# Nanobody substitutions against a DUF3088 protein

The target is a DUF3088 domain-containing protein from Pseudomonadota.

Target sequence: MKNTLYLLKMGFSDLNYPGSLFLCPDCTLLEGVLATNPELRESTDVVYVDFDKPRKLLVDLIGEENQSLPVLVFADGQNFINDVDGILAEFAMTNGCPAKHP

Starting nanobody, numbered sequentially like the target: QVQLQESGGGLVQAGGSLRLSCAASGSDVSINPMTWYRQAPGKQREWVATMYPDGGAAYASSVEGRFTLSRDNAKNTVYLQMNSLKPEDTAVYYCNLYEDDTRYWGQGTQVTVSS

Predicted starting complex, target first:
């Protein structure tokens, strides 16, 4: 039973800006935290979400109006964090991961 | 046994304020992270804010600038001061204490914000 971290897949396109690929800064930051914390990575399922809406995986969990990423969904099926600062706080609390530099 | 008791909820008009309390027994709020979640009808519990043992805090962007965590170690109690309340803040608010890979939850306190 693992928590699931939903991230926007790096290298997405946006029809409003043809010819370019993009990243989500908040999701990319969390990728870095996972890459440097093997115990956390082993205990976390990571699911990549495509840029285009509707993001069905998120709609079923947190509703149509809130399809932003990143999202951490707890294994208990009862709780979620849809905020990068809250996810960092959770990882600091459970795994001693570093905080974001001010 | 660790037990948490939330209090301070109620009915308030939009723009108003409430202070929630989470009194703990069987564990020490000064050395364990304390977190508030809230649950609107028909939804999962959403993270609101976390207080670290060192007194630092993190807030969800939807509440930052309006909600403030504080702690009274002598009463073993954490507070959530909620200002400029909005109807979308209506929820049951739960406090949580994390100790030794275990989360302890209170029973929740209802906050209702009328327009």
């Amino acid at each position: 039973m693992k928590n699931t971290l939903y991230l926007l897949k790096m290298g997405f396109s946006d029809l409003n800006y043809p010819g370019s690929l993009f990243l989500c800064p908040d999701c990319t930051l969390l990728e870095g935290v996972l890459a440097t914390n093997p115990e956390l990575r082993e205990s976390t399922d990571v699911v990549y979400v495509d840029f285009d809406k509707p993001r069905k995986l998120l709609v079923d969990l947190i509703g149509e109006e809130n399809q932003s990423l990143p999202v951490l969904v707890f294994a208990d099926g009862q709780n979620f964090i849809n905020d990068v600062d809250g996810i960092l706080a959770e990882f600091a609390m459970t795994n001693g991961c570093p905080a974001k530099h001010p | 046994q660790v037990q948490l008791q939330e209090s301070g909820g109620g009915l308030v008009q939009a723009g108003g304020s409430l202070r929630l309390s989470c009194a703990a027994s069987g564990s020490d709020v000064s050395i364990n992270p304390m977190t508030w979640y809230r649950q609107a009808p028909g939804k999962q519990r959403e993270w609101v804010a976390t207080m670290y043992p060192d007194g630092g805090a993190a807030y969800a962007s939807s509440v930052e600038g309006r909600f403030t965590l504080s702690r009274d170690n002598a009463k073993n109690t954490v507070y959530l001061q909620m200002n400029s309340l909005k109807p979308e803040d209506t929820a049951v608010y739960y406090c949580n204490l994390y100790e030794d890979d275990t989360r302890y939850w209170g029973q929740g306190t209802q906050v209702t914000v009328s327009s």

All structures and binding changes here are computed predictions, unconfirmed by measurement.

## Threonine 35 to phenylalanine, tyrosine 98 to glutamine

Keep, cut or indifferent: threonine 35 to phenylalanine with tyrosine 98 to glutamine?

Prediction: Cut; binding worsens sharply. In the binder, Thr35 of CDR1 grazes target Met93, while Tyr98 of CDR3 rests against the target's helical Met93 and Thr94. The candidate has no reliable pose, and this pairing cannot separate the two effects.

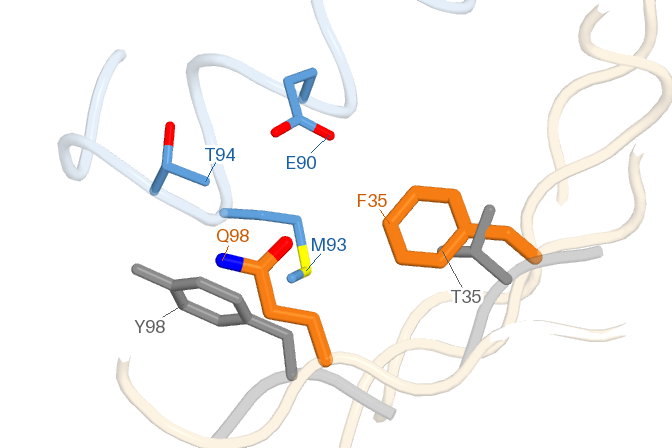
Tyrosine 98 to glutamine and threonine 35 to phenylalanine, with old side chains gray, new ones orange and target Glu90, Met93 and Thr94 blue. These views use one predicted model apiece and draw its polar contacts as dashes; only those that persist from model to model count as bonds in the text.

## Arginine 103 to valine

Will the target be bound less tightly after arginine 103 to valine?

Prediction: Yes, less tightly. Arg103, in the binder's CDR3, forms a salt bridge with target Glu90. Short, uncharged valine makes no lasting contact, which probably explains the loss.

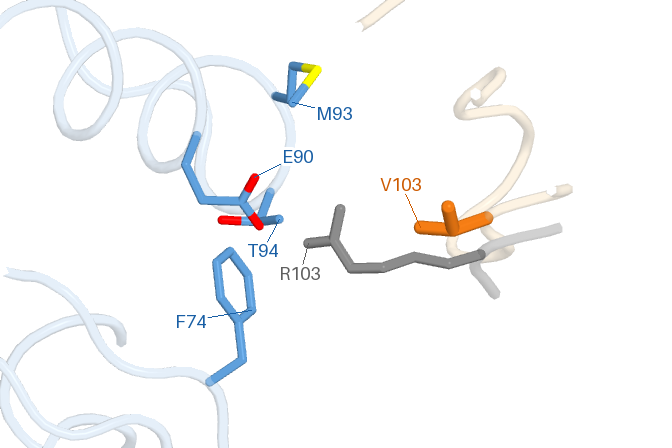
Arginine 103 to valine, with target Phe74, Glu90, Met93 and Thr94.

## Alanine 57 to threonine

Could you tell me whether alanine 57 to threonine improves affinity?

Prediction: No, affinity is steady. Neither side chain at this CDR2 position engages the target consistently, so the added hydroxyl apparently has nothing to work with.

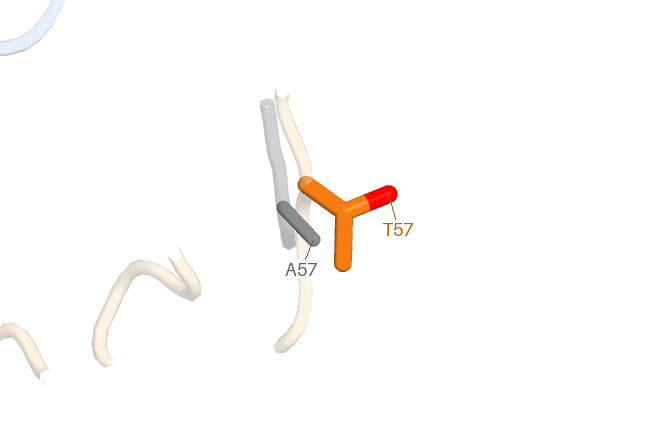
Alanine 57 to threonine, with no target residue close enough to draw.

## Threonine 35 to phenylalanine

Which binds more strongly, threonine 35 to phenylalanine or the running best?

Prediction: Neither; they look equivalent. The ring sits more fully against target Met93. Binder Thr50 and Tyr52 gain packing on target Ala89 and Met93 respectively, and binder Gln44 hydrogen-bonds to target Gly77's backbone, all without evident benefit. This points to Gln98 as the first candidate's problem.

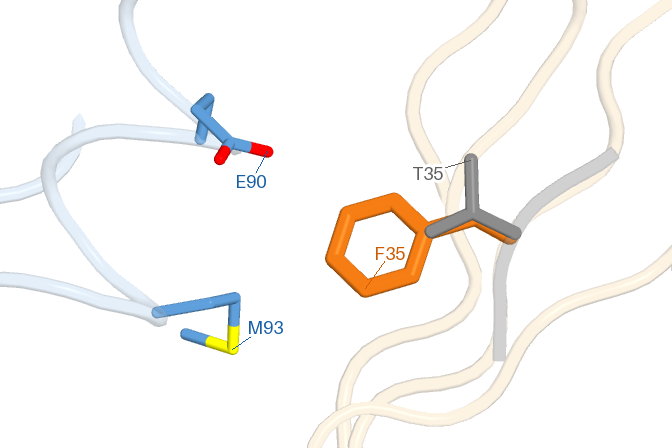
Threonine 35 to phenylalanine, with target Glu90 and Met93.

## Serine 30 to glycine, tyrosine 98 to arginine

Does serine 30 to glycine with tyrosine 98 to arginine make a weaker binder?

Prediction: Yes, much weaker, with no dependable pose. Binder Ser30, in CDR1, has no regular target contact to lose, so suspicion falls on removing the ring from target Met93 and Thr94.

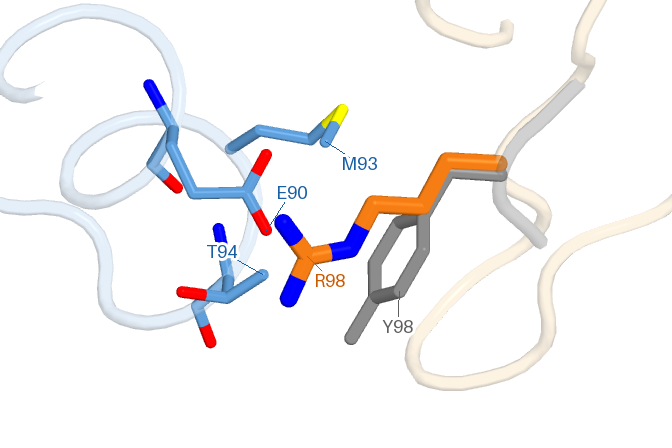
Tyrosine 98 to arginine, overlaid on the earlier design's pose, with target Glu90, Met93 and Thr94.

## Tyrosine 98 to arginine

What is the call on tyrosine 98 to arginine alone?

Prediction: Cut; binding worsens greatly, so this substitution suffices without Gly30. The pose is again uncertain. A flexible, charged side chain seems a poor replacement for a ring lying against the target's methionine.

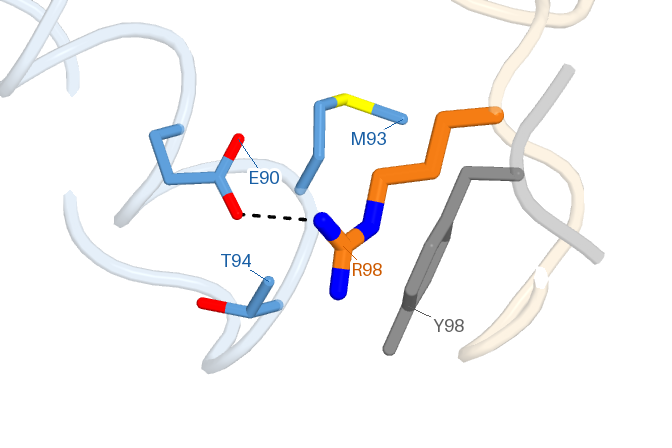
Tyrosine 98 to arginine, with target Glu90, Met93 and Thr94.

## Tyrosine 98 to histidine

Is the target held less tightly after tyrosine 98 to histidine?

Prediction: Yes, less tightly, though the drop is smaller than with arginine. Histidine's smaller, more polar ring may partly replace tyrosine against target Met93 and Thr94, but no trustworthy pose confirms this.

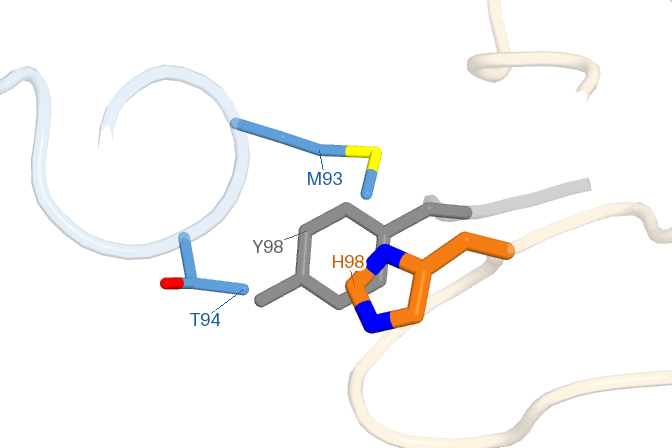
Tyrosine 98 to histidine, with target Met93 and Thr94.

## Tyrosine 98 to threonine

Would tyrosine 98 to threonine improve affinity?

Prediction: No, affinity drops steeply, and the binder's placement becomes uncertain. Threonine presumably lacks the reach and flat surface to cover target Met93 and Thr94.

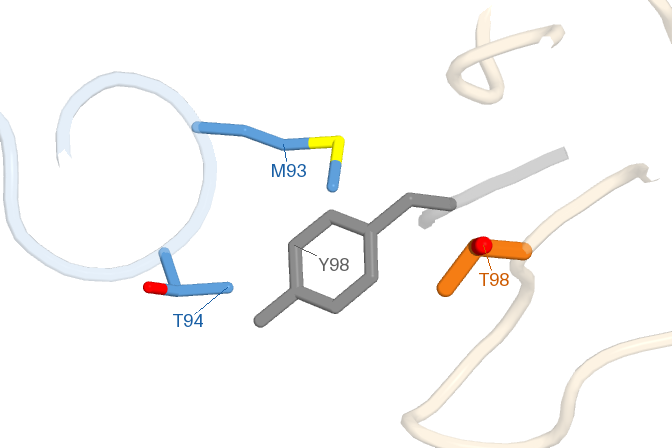
Tyrosine 98 to threonine, with target Met93 and Thr94.

## Tyrosine 98 to lysine

How does tyrosine 98 to lysine rank against the running best?

Prediction: The running best binds far more strongly. Lysine yields no convincing pose. As with arginine, length and positive charge apparently cannot replace aromatic packing, even with target Glu90 nearby.

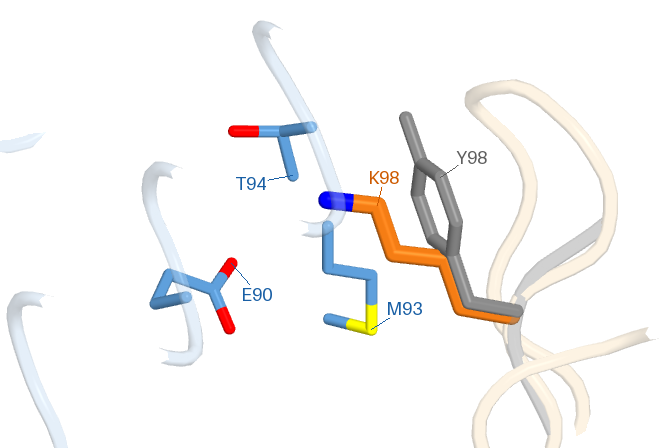
Tyrosine 98 to lysine, overlaid on the earlier design's pose, with target Glu90, Met93 and Thr94.

## Arginine 103 to asparagine

Does arginine 103 to asparagine weaken the binder?

Prediction: Yes, greatly, and the pose is unreliable. Asparagine is neutral and probably too short to partner target Glu90. The contacts do not explain why it fares worse than valine.

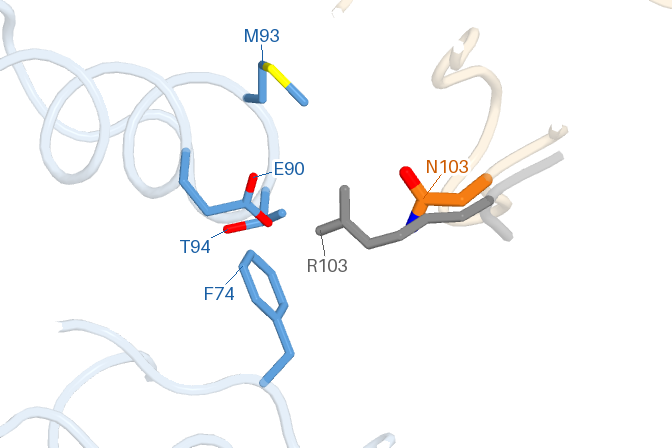
Arginine 103 to asparagine, with target Phe74, Glu90, Met93 and Thr94.

## Alanine 58 to valine

Keep, cut or indifferent: alanine 58 to valine?

Prediction: Keep; binding improves greatly. Binder Ala58, in CDR2, only brushes Asp85 and Ala89 on the target helix. Valine settles against Asp85, and binder Thr50 gains packing on Ala89, suggesting that the extra bulk snugs up a loose fit. This becomes the running best.

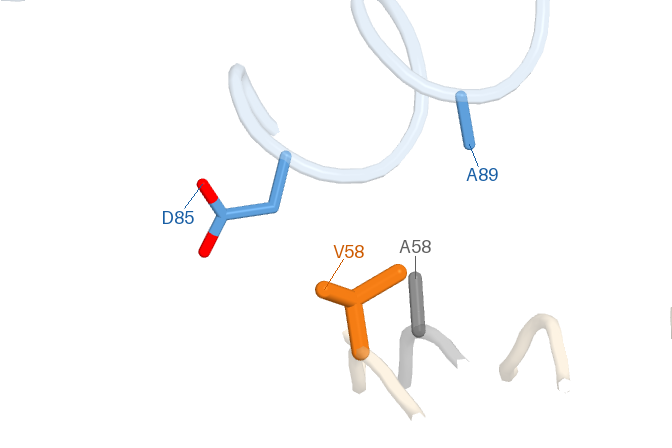
Alanine 58 to valine, with target Asp85 and Ala89.

## Threonine 50 to valine, tyrosine 98 to serine

Will threonine 50 to valine with tyrosine 98 to serine loosen binding?

Prediction: Yes, binding is looser. In CDR2, Thr50's packing on target Ala89 gives way to Val50's glancing contact with Ala89 and Met93. Binder Ser98 loses hold of target Met93 and Thr94. Either substitution could contribute, though earlier candidates implicate the missing ring.

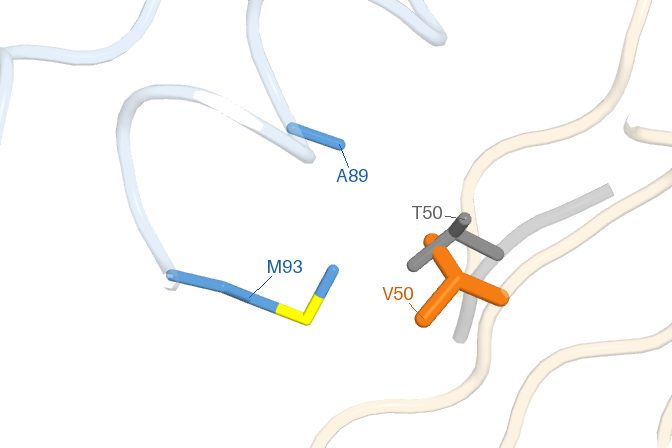
Threonine 50 to valine, with target Ala89 and Met93.

## Arginine 103 to tyrosine

Can you say whether arginine 103 to tyrosine improves affinity?

Prediction: No, affinity is steady, and arginine stays. Tyrosine replaces the salt bridge to target Glu90 with a hydrogen bond and packing. Reaching that glutamate with a donor therefore seems to matter more than charge.

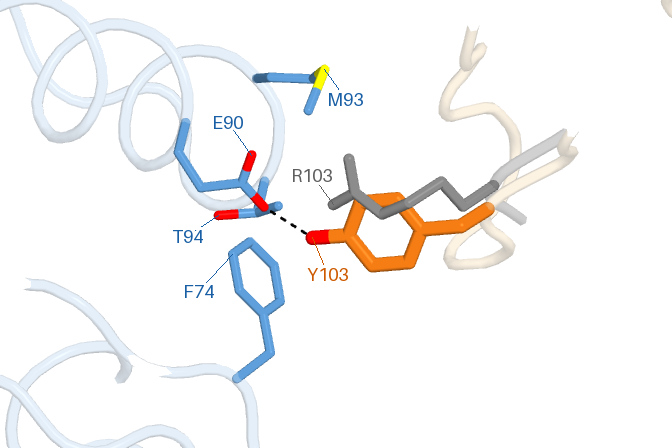
Arginine 103 to tyrosine, with target Phe74, Glu90, Met93 and Thr94.

## Threonine 35 to glutamate

Which is stronger, threonine 35 to glutamate or the running best?

Prediction: The candidate appears stronger and becomes the running best. Binder Glu35 presses against target Met93 but brings like charge near target Glu90. Binder Tyr37 and Arg103 gain packing on target Asn79 and Phe74 respectively, while binder Gln44, Thr50 and Tyr98 lose contacts with target Leu61, Ala89 and Thr94. Since phenylalanine also packs on Met93 without helping, the contacts leave this gain unexplained.

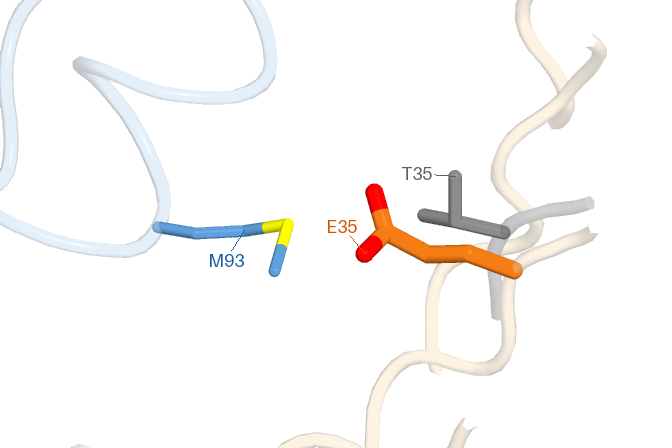
Threonine 35 to glutamate, with target Met93.

## Proline 33 to tyrosine, tyrosine 59 to leucine

Does proline 33 to tyrosine with tyrosine 59 to leucine make a weaker binder?

Prediction: No, a stronger one, and both are carried forward. In CDR1, Tyr33 extends proline's contact with target Met93 to Ala92. In CDR2, Leu59 skims target Asp83 as tyrosine does. Binder Thr50 and Tyr98 recover target Ala89 and Thr94, while binder Tyr37 leaves Asn79. Broader coverage of the helix is a plausible cause, but neither substitution is tested alone.

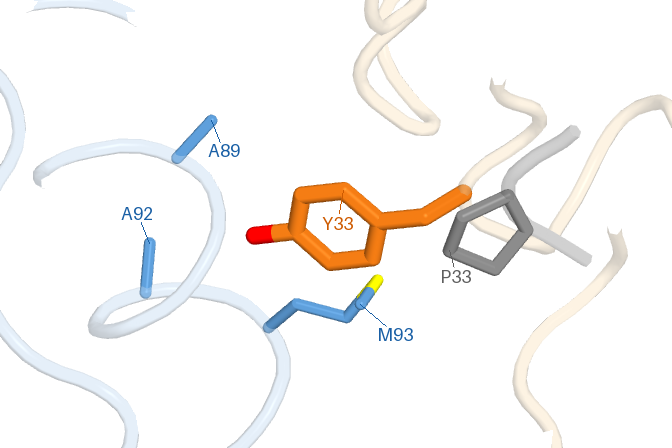
Proline 33 to tyrosine, with target Ala89, Ala92 and Met93.

## Tyrosine 52 to glutamine

What is the call on tyrosine 52 to glutamine?

Prediction: Indifferent; binding is flat, so tyrosine stays. This CDR2 position and binder Thr50 both lose their packing on target Ala89, while binder Ser61 gains a hydrogen bond to target Asp83. Either the changes offset each other or that packing contributes little.

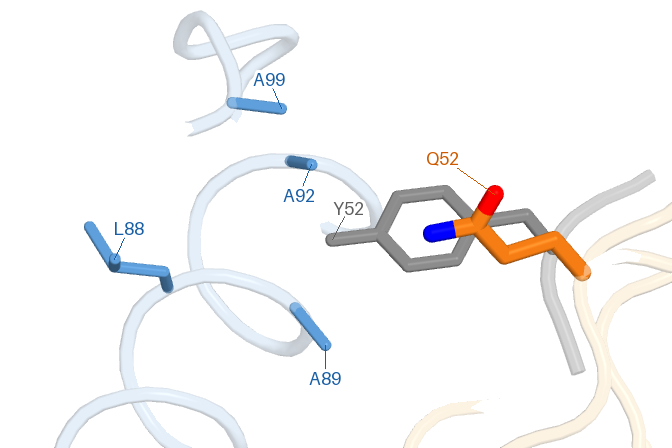
Tyrosine 52 to glutamine, with target Leu88, Ala89, Ala92 and Ala99.

## Tyrosine 33 to phenylalanine, leucine 59 to phenylalanine

Is the target bound less tightly after tyrosine 33 to phenylalanine with leucine 59 to phenylalanine?

Prediction: No, about equally tightly, and neither is kept. Binder Phe33 still covers target Ala92 and Met93, suggesting the hydroxyl is dispensable, and binder Phe59 remains marginal at target Asp83. New contacts from binder Tyr37 to target Phe74 and Ile81, and from binder Gln44 to target Leu61's backbone, bring no net gain.

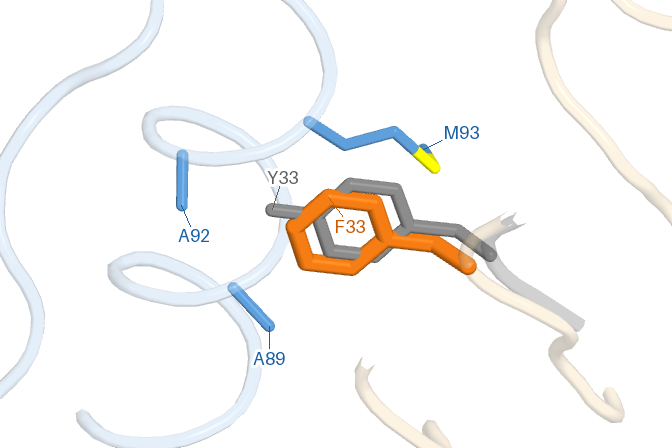
Tyrosine 33 to phenylalanine, with target Ala89, Ala92 and Met93.

## Leucine 59 to glycine

Would leucine 59 to glycine improve affinity?

Prediction: No, affinity is steady, and leucine remains. Contact with target Asp83 stays faint, and binder Gln44 gains a hydrogen bond to target Leu61's backbone. The side chain at 59 seems to contribute little.

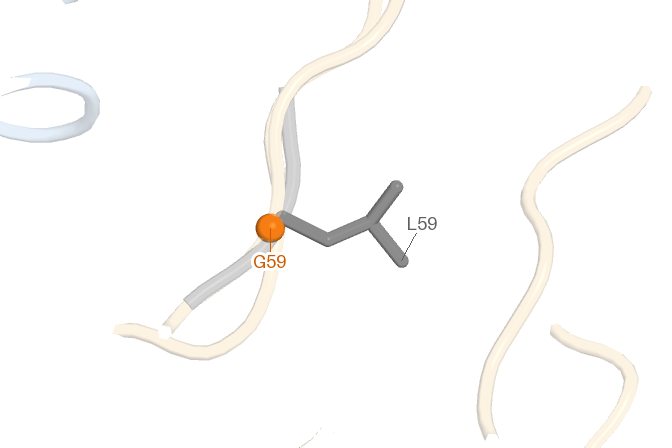
Leucine 59 to glycine, with no target residue close enough to draw.

## The final design

The best design carries Tyr33, Glu35, Val58 and Leu59. It has a confidently modelled interface and is predicted to bind far better than the start.

Final sequence: QVQLQESGGGLVQAGGSLRLSCAASGSDVSINYMEWYRQAPGKQREWVATMYPDGGAVLASSVEGRFTLSRDNAKNTVYLQMNSLKPEDTAVYYCNLYEDDTRYWGQGTQVTVSS

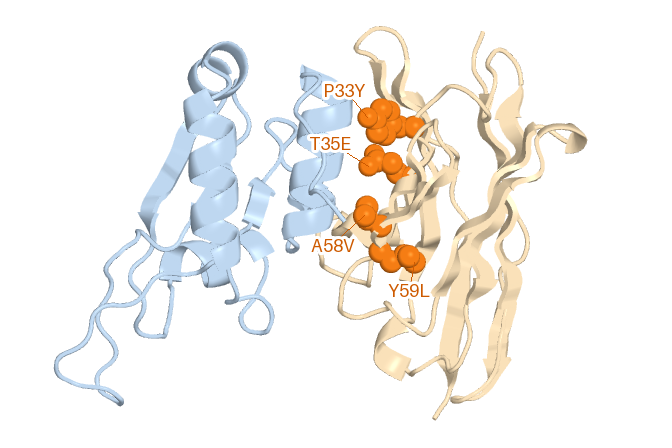
The final complex, with the target pale blue, the binder pale orange and side chains that differ from the start as orange spheres.

## What the target wants

The predictions favor covering the target helix from Asp85 to Thr94. On the binder, that means tyrosine at 98 against Met93 and Thr94, valine at 58 against Asp85, and a long hydrogen-bond donor, arginine or tyrosine, at 103 for Glu90. An aromatic ring at 33 probably helps over Ala92 and Met93, and glutamate at 35 is favored for unclear reasons.

The binder's framework supplies the other anchor, never substituted here: Arg45 and Trp47 form backbone hydrogen bonds with the target's Gln78–Phe80 stretch, and in the final model binder Lys43 pairs with target Glu65.

Binder positions 52, 57 and 59 tolerate the substitutions tried. The predictions argue against short side chains at 103, and against trading Tyr98 for a smaller polar residue or a positively charged one.